Biochemist: The target is HypA, a hydrogenase maturation factor from Beijerinckia indica subsp. indica. What site does the antibody Fv face?

The target sequence: MHELSLCESVIETIMDNVRTHHFSQVRRVRLTVGRFAGVETEALRFSFDVVARGTLVEGAELELLEEPGAAWCFDCSETVPLMDRLDPCPRCGGTRLHPTAGTDVMIKDLEVI

The starting Fv: VH: QVQLVQSGAEVKKPGSSVKVSCKASGGTISLHEISWVRQAPGQGLEWMGWIFPIYGETNYAQKFQGRVIITADESSNTAYMELNSLKSEDTAVYYCAKLPISGGGLDFDVKVVAKDIWGQGTMVTVSS VL: DIVLTQTPLSLPVSLGDQASISCRSSQSLLDSNGNNNLHWYLQKPGQSPKLLIYKVSNRDSGVPDRFSGSGSGTDFTLKISRVEAEDLGVYFCSQKGPKNTVTFGAGTKLELK

A model of the two together, with the target as the first chain:
């Protein structure tokens, strides 16, 4: 499942930092969630809770921040905002679009003790 | 909140060893980097080393390398510091402490909420 | 090892004075993530040390705003805008460096004239 794999990667990254920086508690994880990342928010929250069990991340607050979608329009030769990945260019109606933002899920930051 | 309670004062002869205990309550010691810091009378603070019990890792200050042994017993929730080959210069108050950690990540920020927890100190007097 | 040099070692004051304490590091304290892991502790007579300011300028909970920290790299300063009786004691700077090693400055005794 896409959300489960993402959470496994996120928590693995956090736990690698525990060994290096000796965190004793993770209080909050903030993720940016791209509009085009193909991620359902409630499934991501559920997956995070499941994967965090038994780790130092268990019980941490999860904050999800939306990253808006954008794409390069080859017909307009500029970056345009895009609400859905399959929408045409809002300026010209063209379909020659290459996504430039909103495609990933990323750790924005952590709050730790 | 985690609290650290240390063993009582000790008087030792030169050449002997001392082992000071540091019991944690209100939390599990294995999840904390526990440092030992000493302070000779009227002097400053001197870091001796730490243990990170969850990974079984220790690190000792260069000055104490070879004379200090820091251990933890998870079943009793207690850390220990043993200092060997005692000299009169080792007369000091010995603290166990959780000190603030370093933050950081490769592709993201880490906000560290600094916390410190100090034991009450254990006076060790080395005299002939 | 990183050496922290505090000046002055003794700082006699009258209540209400401004006070300034310097901590100079033998090496930059900027870590690979852009943090200066330089902390200030106050040890009042007969007590264990207690964190006052962390990561250069952040006051610990309950620390009055008359305390401020500044600096970067190798040069750091703790200032007290108006000294009160409860501020008397010994101030230590501290750093946590590579492999989580810790050093302390020699201390600055803030005392009445």
């Amino acid at each position: 499942m896409h959300e489960l794999s993402l959470c496994e990667s996120v928590i693995e990254t956090i736990m690698d930092n525990v060994r290096t920086h000796h965190f004793s508690q993770v209080r909050r994880v903030r993720l940016t969630v791209g509009r085009f990342a193909g991620v359902e928010t409630e499934a991501l929250r559920f997956s995070f809770d499941v994967v965090a069990r038994g780790t130092l991340v268990e019980g941490a607050e999860l904050e999800l921040l939306e990253e808006p979608g954008a794409a390069w329009c080859f017909d307009c030769s500029e970056t345009v905002p895009l609400m859905d990945r399959l929408d045409p260019c809002p300026r010209c109606g063209g379909t020659r679009l290459h996504p430039t933002a909103g495609t990933d899920v990323m750790i924005k930051d952590l709050e730790v003790i | 909140q985690v609290q650290l309670v240390q063993s009582g004062a000790e008087v030792k002869k030169p050449g002997s060893s001392v082992k000071v205990s540091c019991k944690a309550s209100g939390g599990t010691i294995s999840l904390h980097e526990i440092s030992w810091v000493r302070q000779a009378p009227g002097q400053g603070l001197e870091w001796m080393g730490w243990i990170f019990p969850i990974y079984g890792e220790t690190n000792y200050a260069q000055k104490f390398q070879g004379r200090v042994i820091i251990t933890a017993d998870e079943s009793s929730n207690t850390a220990y510091m043993e200092l060997n080959s005692l000299k009169s210069e080792d007369t000091a108050v010995y603290y166990c402490a959780k000190l603030p950690i370093s933050g950081g990540g490769l592709d993201f920020d880490v906000k560290v909420v600094a916390k410190d927890i100090w034991g009450q100190g254990t006076m060790v007097t080395v005299s002939s | 090892d990183i050496v922290l040099t505090q000046t002055p070692l003794s700082l006699p004051v009258s209540l209400g004075d401004q006070a300034s304490i310097s901590c100079r590091s033998s090496q930059s304290l900027l870590d690979s993530n852009g943090n200066n892991n330089l902390h200030w502790y106050l040890q009042k007579p007969g007590q264990s040390p207690k964190l006052l300011i962390y990561k250069v300028s952040n006051r610990d909970s309950g620390v009055p705003d008359r305390f401020s920290g500044s600096g970067s790299g190798t040069d750091f300063t703790l200032k007290i805008s108006r000294v009160e009786a409860e501020d008397l004691g010994v101030y230590f700077c501290s750093q946590k460096g590579p492999k989580n090693t810790v050093t302390f400055g020699a201390g600055t005794k803030l005392e009445l004239k």

Structural biologist: A helix, the loop after it and nearby strands, including the C-terminal one. All structures and binding effects here are computed, not measured. Numbering is sequential along each chain; H: and L: mark the antibody's heavy and light chains, and target residues have no prefix.

Biochemist: The first round puts threonine in place of H:Gly104 and leucine in place of H:Gly105. Is that at least as good as the start?

Structural biologist: Yes, a predicted match, so the start remains the baseline. In CDR-H3, glycine 104 only grazes His21, whereas threonine rests against His21 and Phe23, without evident benefit. Neither residue at H:105 keeps a lasting contact.

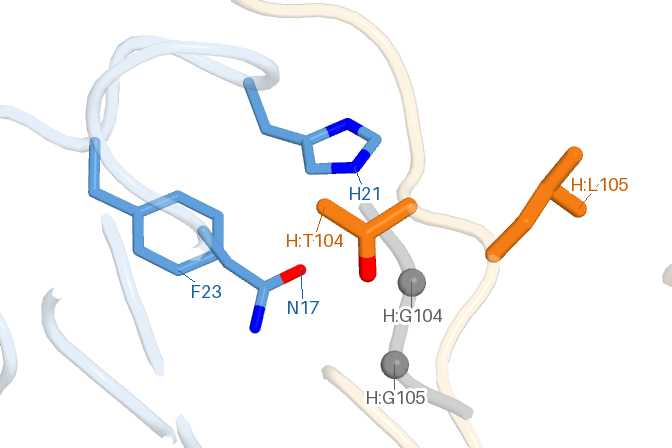
Threonine in place of H:Gly104 and leucine in place of H:Gly105, with old side chains gray, new ones orange, and target Asn17, His21 and Phe23 blue. These views use one predicted model apiece and draw its polar contacts as dashes; some don't hold up in repeat predictions, and the text doesn't count them.

Biochemist: Lysine in place of H:Leu31 and proline in place of H:Gly104: gain or loss?

Structural biologist: A predicted gain, and the new baseline. Leucine in CDR-H1 merely brushes the target; lysine lies against Leu56 and hydrogen-bonds through its backbone to Ser24, which also gains a bond from H:His32. Proline meets the rings of His21 and Phe23. Either substitution could be responsible.

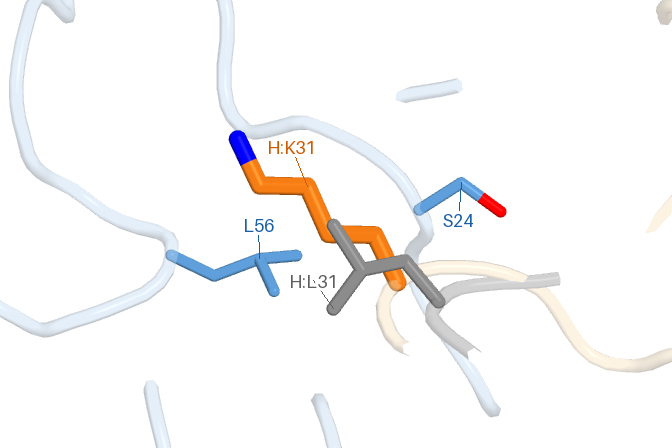
Lysine in place of H:Leu31, with Ser24 and Leu56.

Biochemist: Briefly, what about glutamate in place of H:Tyr55 and leucine in place of L:Asn100?

Structural biologist: They impair predicted binding. The CDR-H2 glutamate forms a salt bridge with Arg19, where tyrosine packed, but H:Glu57 loses its own. In CDR-L3, leucine still touches His22 but cannot make asparagine's hydrogen bonds to it and the Thr20 backbone.

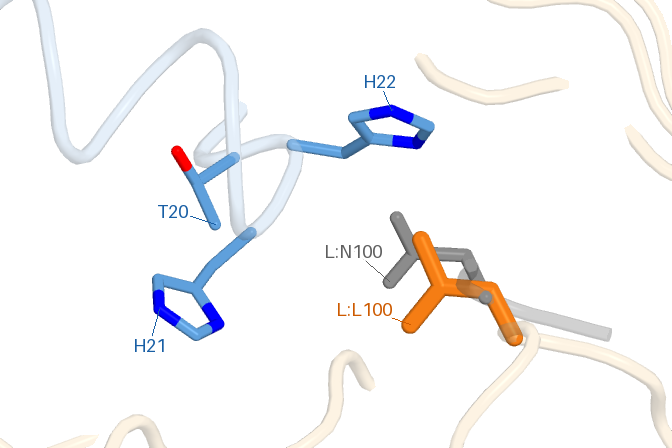
Leucine in place of L:Asn100, with Thr20, His21 and His22.

Biochemist: Does glycine in place of H:Pro104, with isoleucine in place of H:Val110, reach the baseline?

Structural biologist: Yes, it is predicted to surpass it, and both carry forward. Glycine trades proline's packing for a backbone hydrogen bond to His21. Isoleucine keeps valine's contacts with Phe23 and Val112, though not Leu110; its extra carbon may suit this hydrophobic patch.

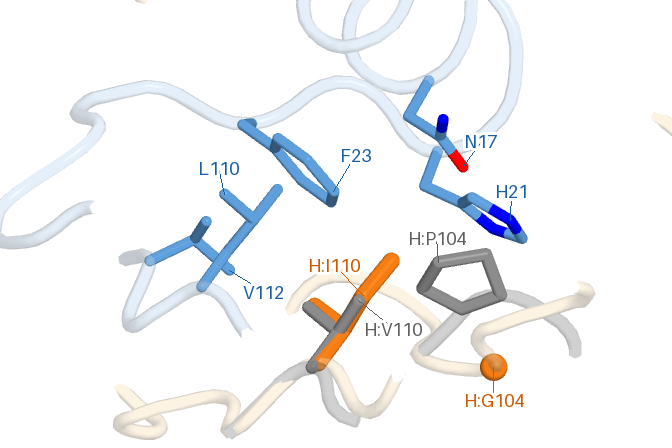
Isoleucine in place of H:Val110 and glycine in place of H:Pro104, with His21, Phe23, Leu110 and Val112.

Biochemist: Is leucine in place of H:Phe52, with serine in place of H:Tyr55, a gain or a loss?

Structural biologist: A large predicted loss. Leucine retains phenylalanine's contact with His22 but loses Val18. Serine gives up tyrosine's packing against Arg19 and hydrogen bond to the Met15 backbone, and the H:Glu57 salt bridge goes too. Smaller side chains probably leave the helix uncovered.

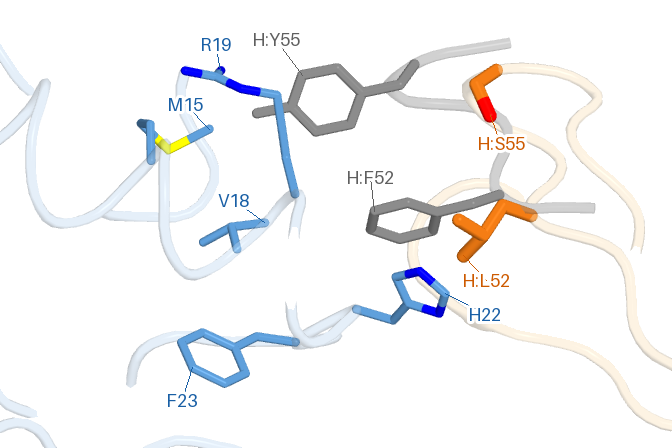
Leucine in place of H:Phe52 and serine in place of H:Tyr55, with Met15, Val18, Arg19 and His22.

Biochemist: What is the effect of arginine in place of H:Ser102 and valine in place of H:Ile110?

Structural biologist: Essentially none is predicted, so the baseline stays. Arginine lies against and hydrogen-bonds to His21, which serine hardly reaches, while valine exchanges Phe23 for Leu110. The effects may cancel.

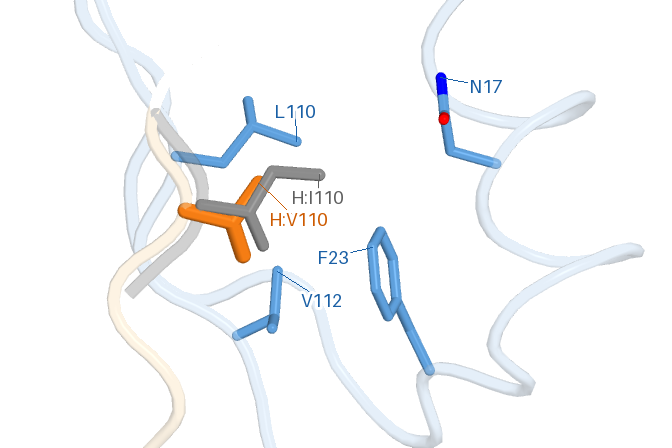
Valine in place of H:Ile110, with Phe23, Leu110 and Val112.

Biochemist: Does threonine in place of H:Glu57, with phenylalanine in place of H:Lys115, clear the bar?

Structural biologist: No, it is predicted to fall far short. Glutamate pairs with Arg19 in the baseline, and lysine leans on Ile113. The variant cannot be placed reliably on the target, so its contacts offer no explanation.

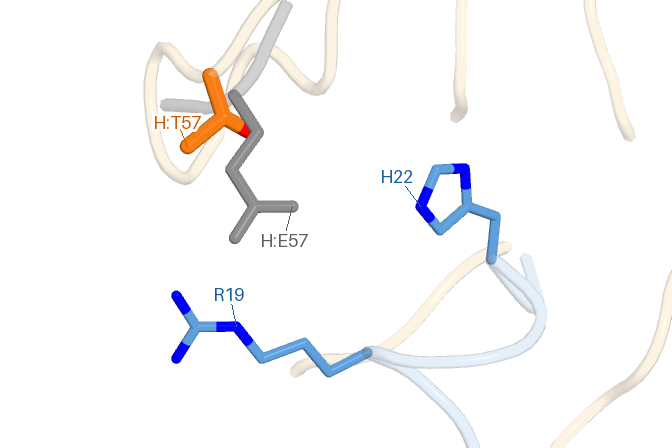
Threonine in place of H:Glu57, overlaid on the baseline's pose, with Arg19 and His22.

Biochemist: Glutamine in place of H:Trp50 and asparagine in place of H:Phe52: gain or loss?

Structural biologist: A heavy computed loss, again without a trustworthy pose. Both original rings contact His22, and phenylalanine also covers Val18. Smaller polar amides presumably cannot replace those broad surfaces.

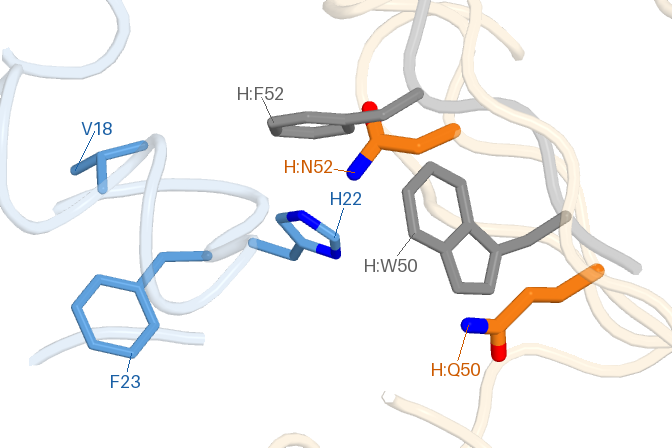
Glutamine in place of H:Trp50 and asparagine in place of H:Phe52, with Val18, His22 and Phe23.

Biochemist: Briefly, serine in place of H:Glu57 and alanine in place of H:Ser102?

Structural biologist: No real effect on modelled binding; neither is kept. The Arg19 salt bridge disappears, while alanine gains a backbone hydrogen bond to His21 and H:Gly104 loses its own. That bridge seems dispensable, at least in this combination.

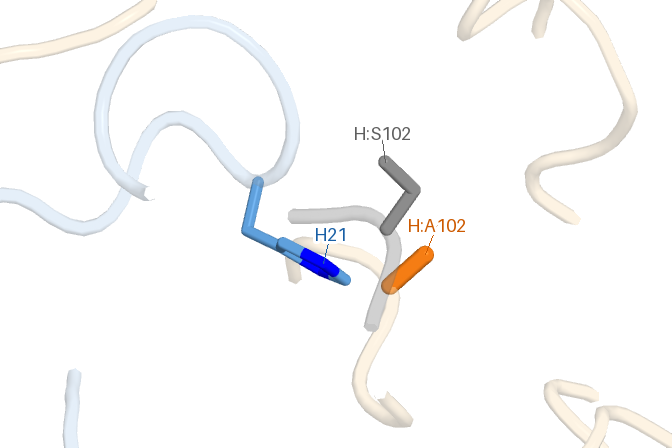
Alanine in place of H:Ser102, with His21.

Biochemist: Does phenylalanine in place of H:Tyr55, with asparagine in place of H:Asp109, match the baseline?

Structural biologist: No, predicted binding falls short. Phenylalanine covers Val18 and Arg19 but lacks the hydroxyl that bonds to the Met15 backbone. Asparagine preserves the backbone pairing with Leu110. The missing hydroxyl or the missing charge could matter.

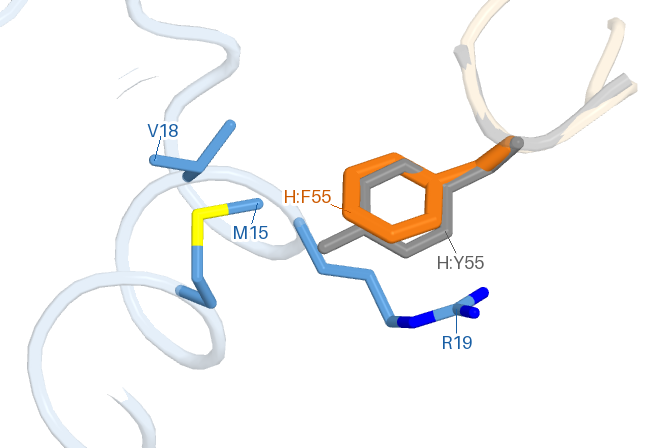
Phenylalanine in place of H:Tyr55, with Met15, Val18 and Arg19.

Biochemist: Is leucine in place of both H:Ile101 and H:Ile110 a gain or a loss?

Structural biologist: A large loss, as modelled. The leucines keep the isoleucines' contacts with Phe23, Val112 and Ile113 and add others, although H:Phe108 leaves Thr13 and L:Asn100 loses its His22 hydrogen bond. Contacts explain the size poorly; perhaps isoleucine's branching near the backbone helps shape CDR-H3.

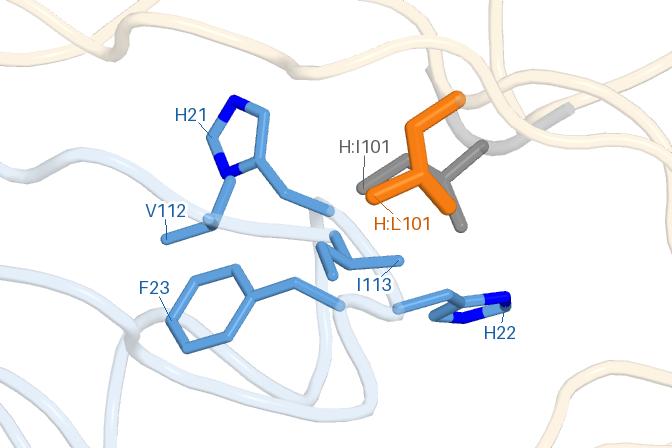
Leucine in place of H:Ile101, with His22, Phe23, Val112 and Ile113.

Biochemist: What do arginine in place of H:Tyr55 and aspartate in place of H:Lys115 do?

Structural biologist: They sharply impair predicted binding. Arginine replaces tyrosine's contacts with a positive charge beside Arg19, probably repelling it, and the H:Glu57 bridge is lost. Aspartate touches Ile113 as lysine does, but H:Ile101 no longer reaches it.

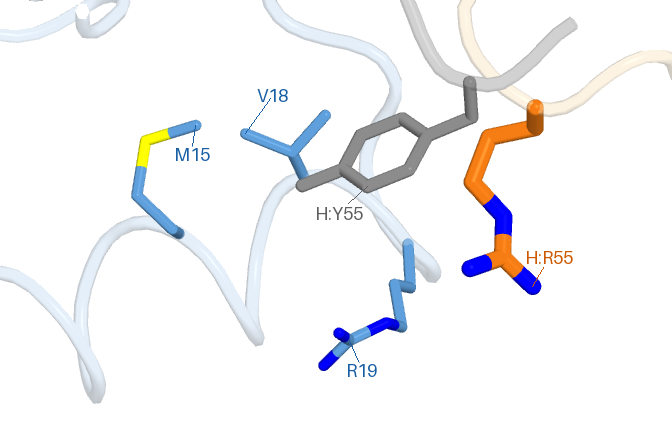
Arginine in place of H:Tyr55, with Met15, Val18 and Arg19.

Biochemist: Is glutamate in place of H:Tyr55, with glycine in place of H:Asp109, at least as good as the baseline?

Structural biologist: No, it is expected to bind less well. Glutamate again takes over the Arg19 bridge from H:Glu57, and the Met15 bond goes. Glycine keeps the backbone pairing with Leu110 and extends it to Lys108, without rescuing the pair.

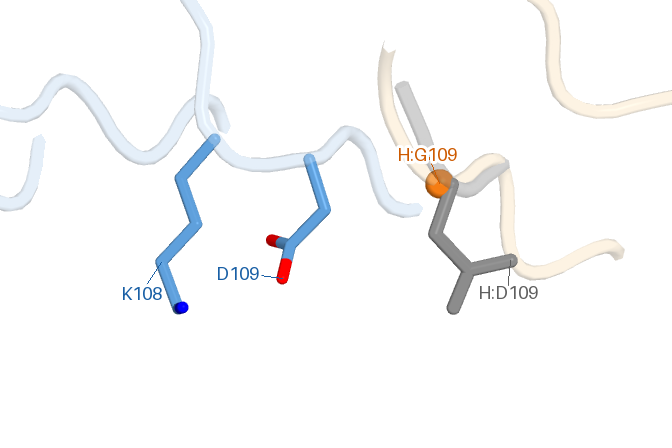
Glycine in place of H:Asp109, with target Lys108 and Asp109.

Biochemist: Asparagine in place of H:His32 and proline in place of H:Val112: gain or loss?

Structural biologist: A predicted gain, and both are kept. Asparagine retains histidine's hydrogen bond to Ser24 without its packing. Proline, like valine, only skims target Val112. Nearby contacts shift but give no clear explanation; proline might stiffen CDR-H3.

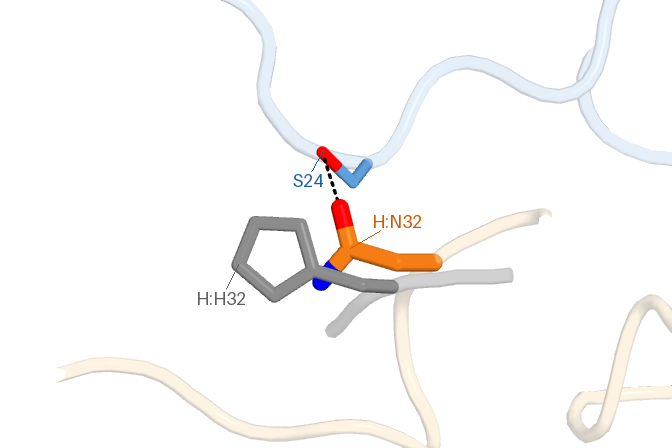
Asparagine in place of H:His32, with Ser24.

Biochemist: Which design is best overall?

Structural biologist: That one, carrying H:Lys31, H:Asn32, H:Ile110 and H:Pro112. It is predicted to bind far better than the start, with a confidently modelled interface.

Its sequence: VH: QVQLVQSGAEVKKPGSSVKVSCKASGGTISKNEISWVRQAPGQGLEWMGWIFPIYGETNYAQKFQGRVIITADESSNTAYMELNSLKSEDTAVYYCAKLPISGGGLDFDIKPVAKDIWGQGTMVTVSS VL: DIVLTQTPLSLPVSLGDQASISCRSSQSLLDSNGNNNLHWYLQKPGQSPKLLIYKVSNRDSGVPDRFSGSGSGTDFTLKISRVEAEDLGVYFCSQKGPKNTVTFGAGTKLELK

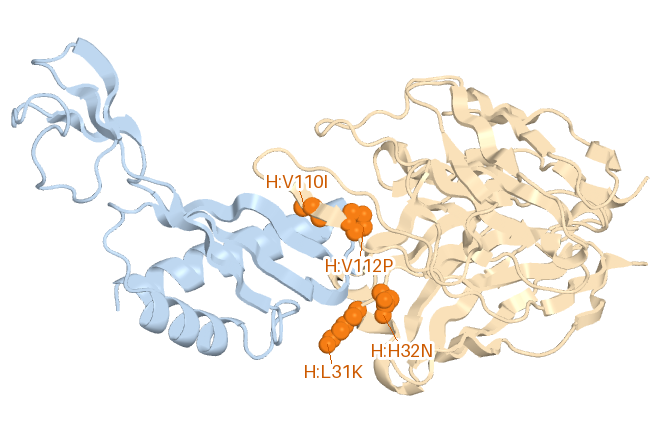
The final complex, target pale blue and binder pale orange, with side chains that differ from the start as orange spheres.

Biochemist: So what does this target want?

Structural biologist: The predictions favor a CDR-H3 whose backbone at H:109, H:111 and H:113 pairs with target Leu110 and Val112. Around it they favor hydrophobic packing, with isoleucines at H:101 and H:110 near Phe23 and Val112, and H:Phe108, never varied, against Thr13, Ile107 and Leu110. Over Val18, Arg19 and His22 they favor aromatics: H:Trp50, H:Phe52 and H:Tyr55. Polar H:Asn32 and L:Asn100 supply hydrogen bonds to Ser24 and Thr20, and H:Lys31 reaches Leu56.

They argue against shrinking those aromatics, putting either charge at H:55, or turning both isoleucines into leucines. Since every round pairs substitutions, each single position's contribution remains an inference.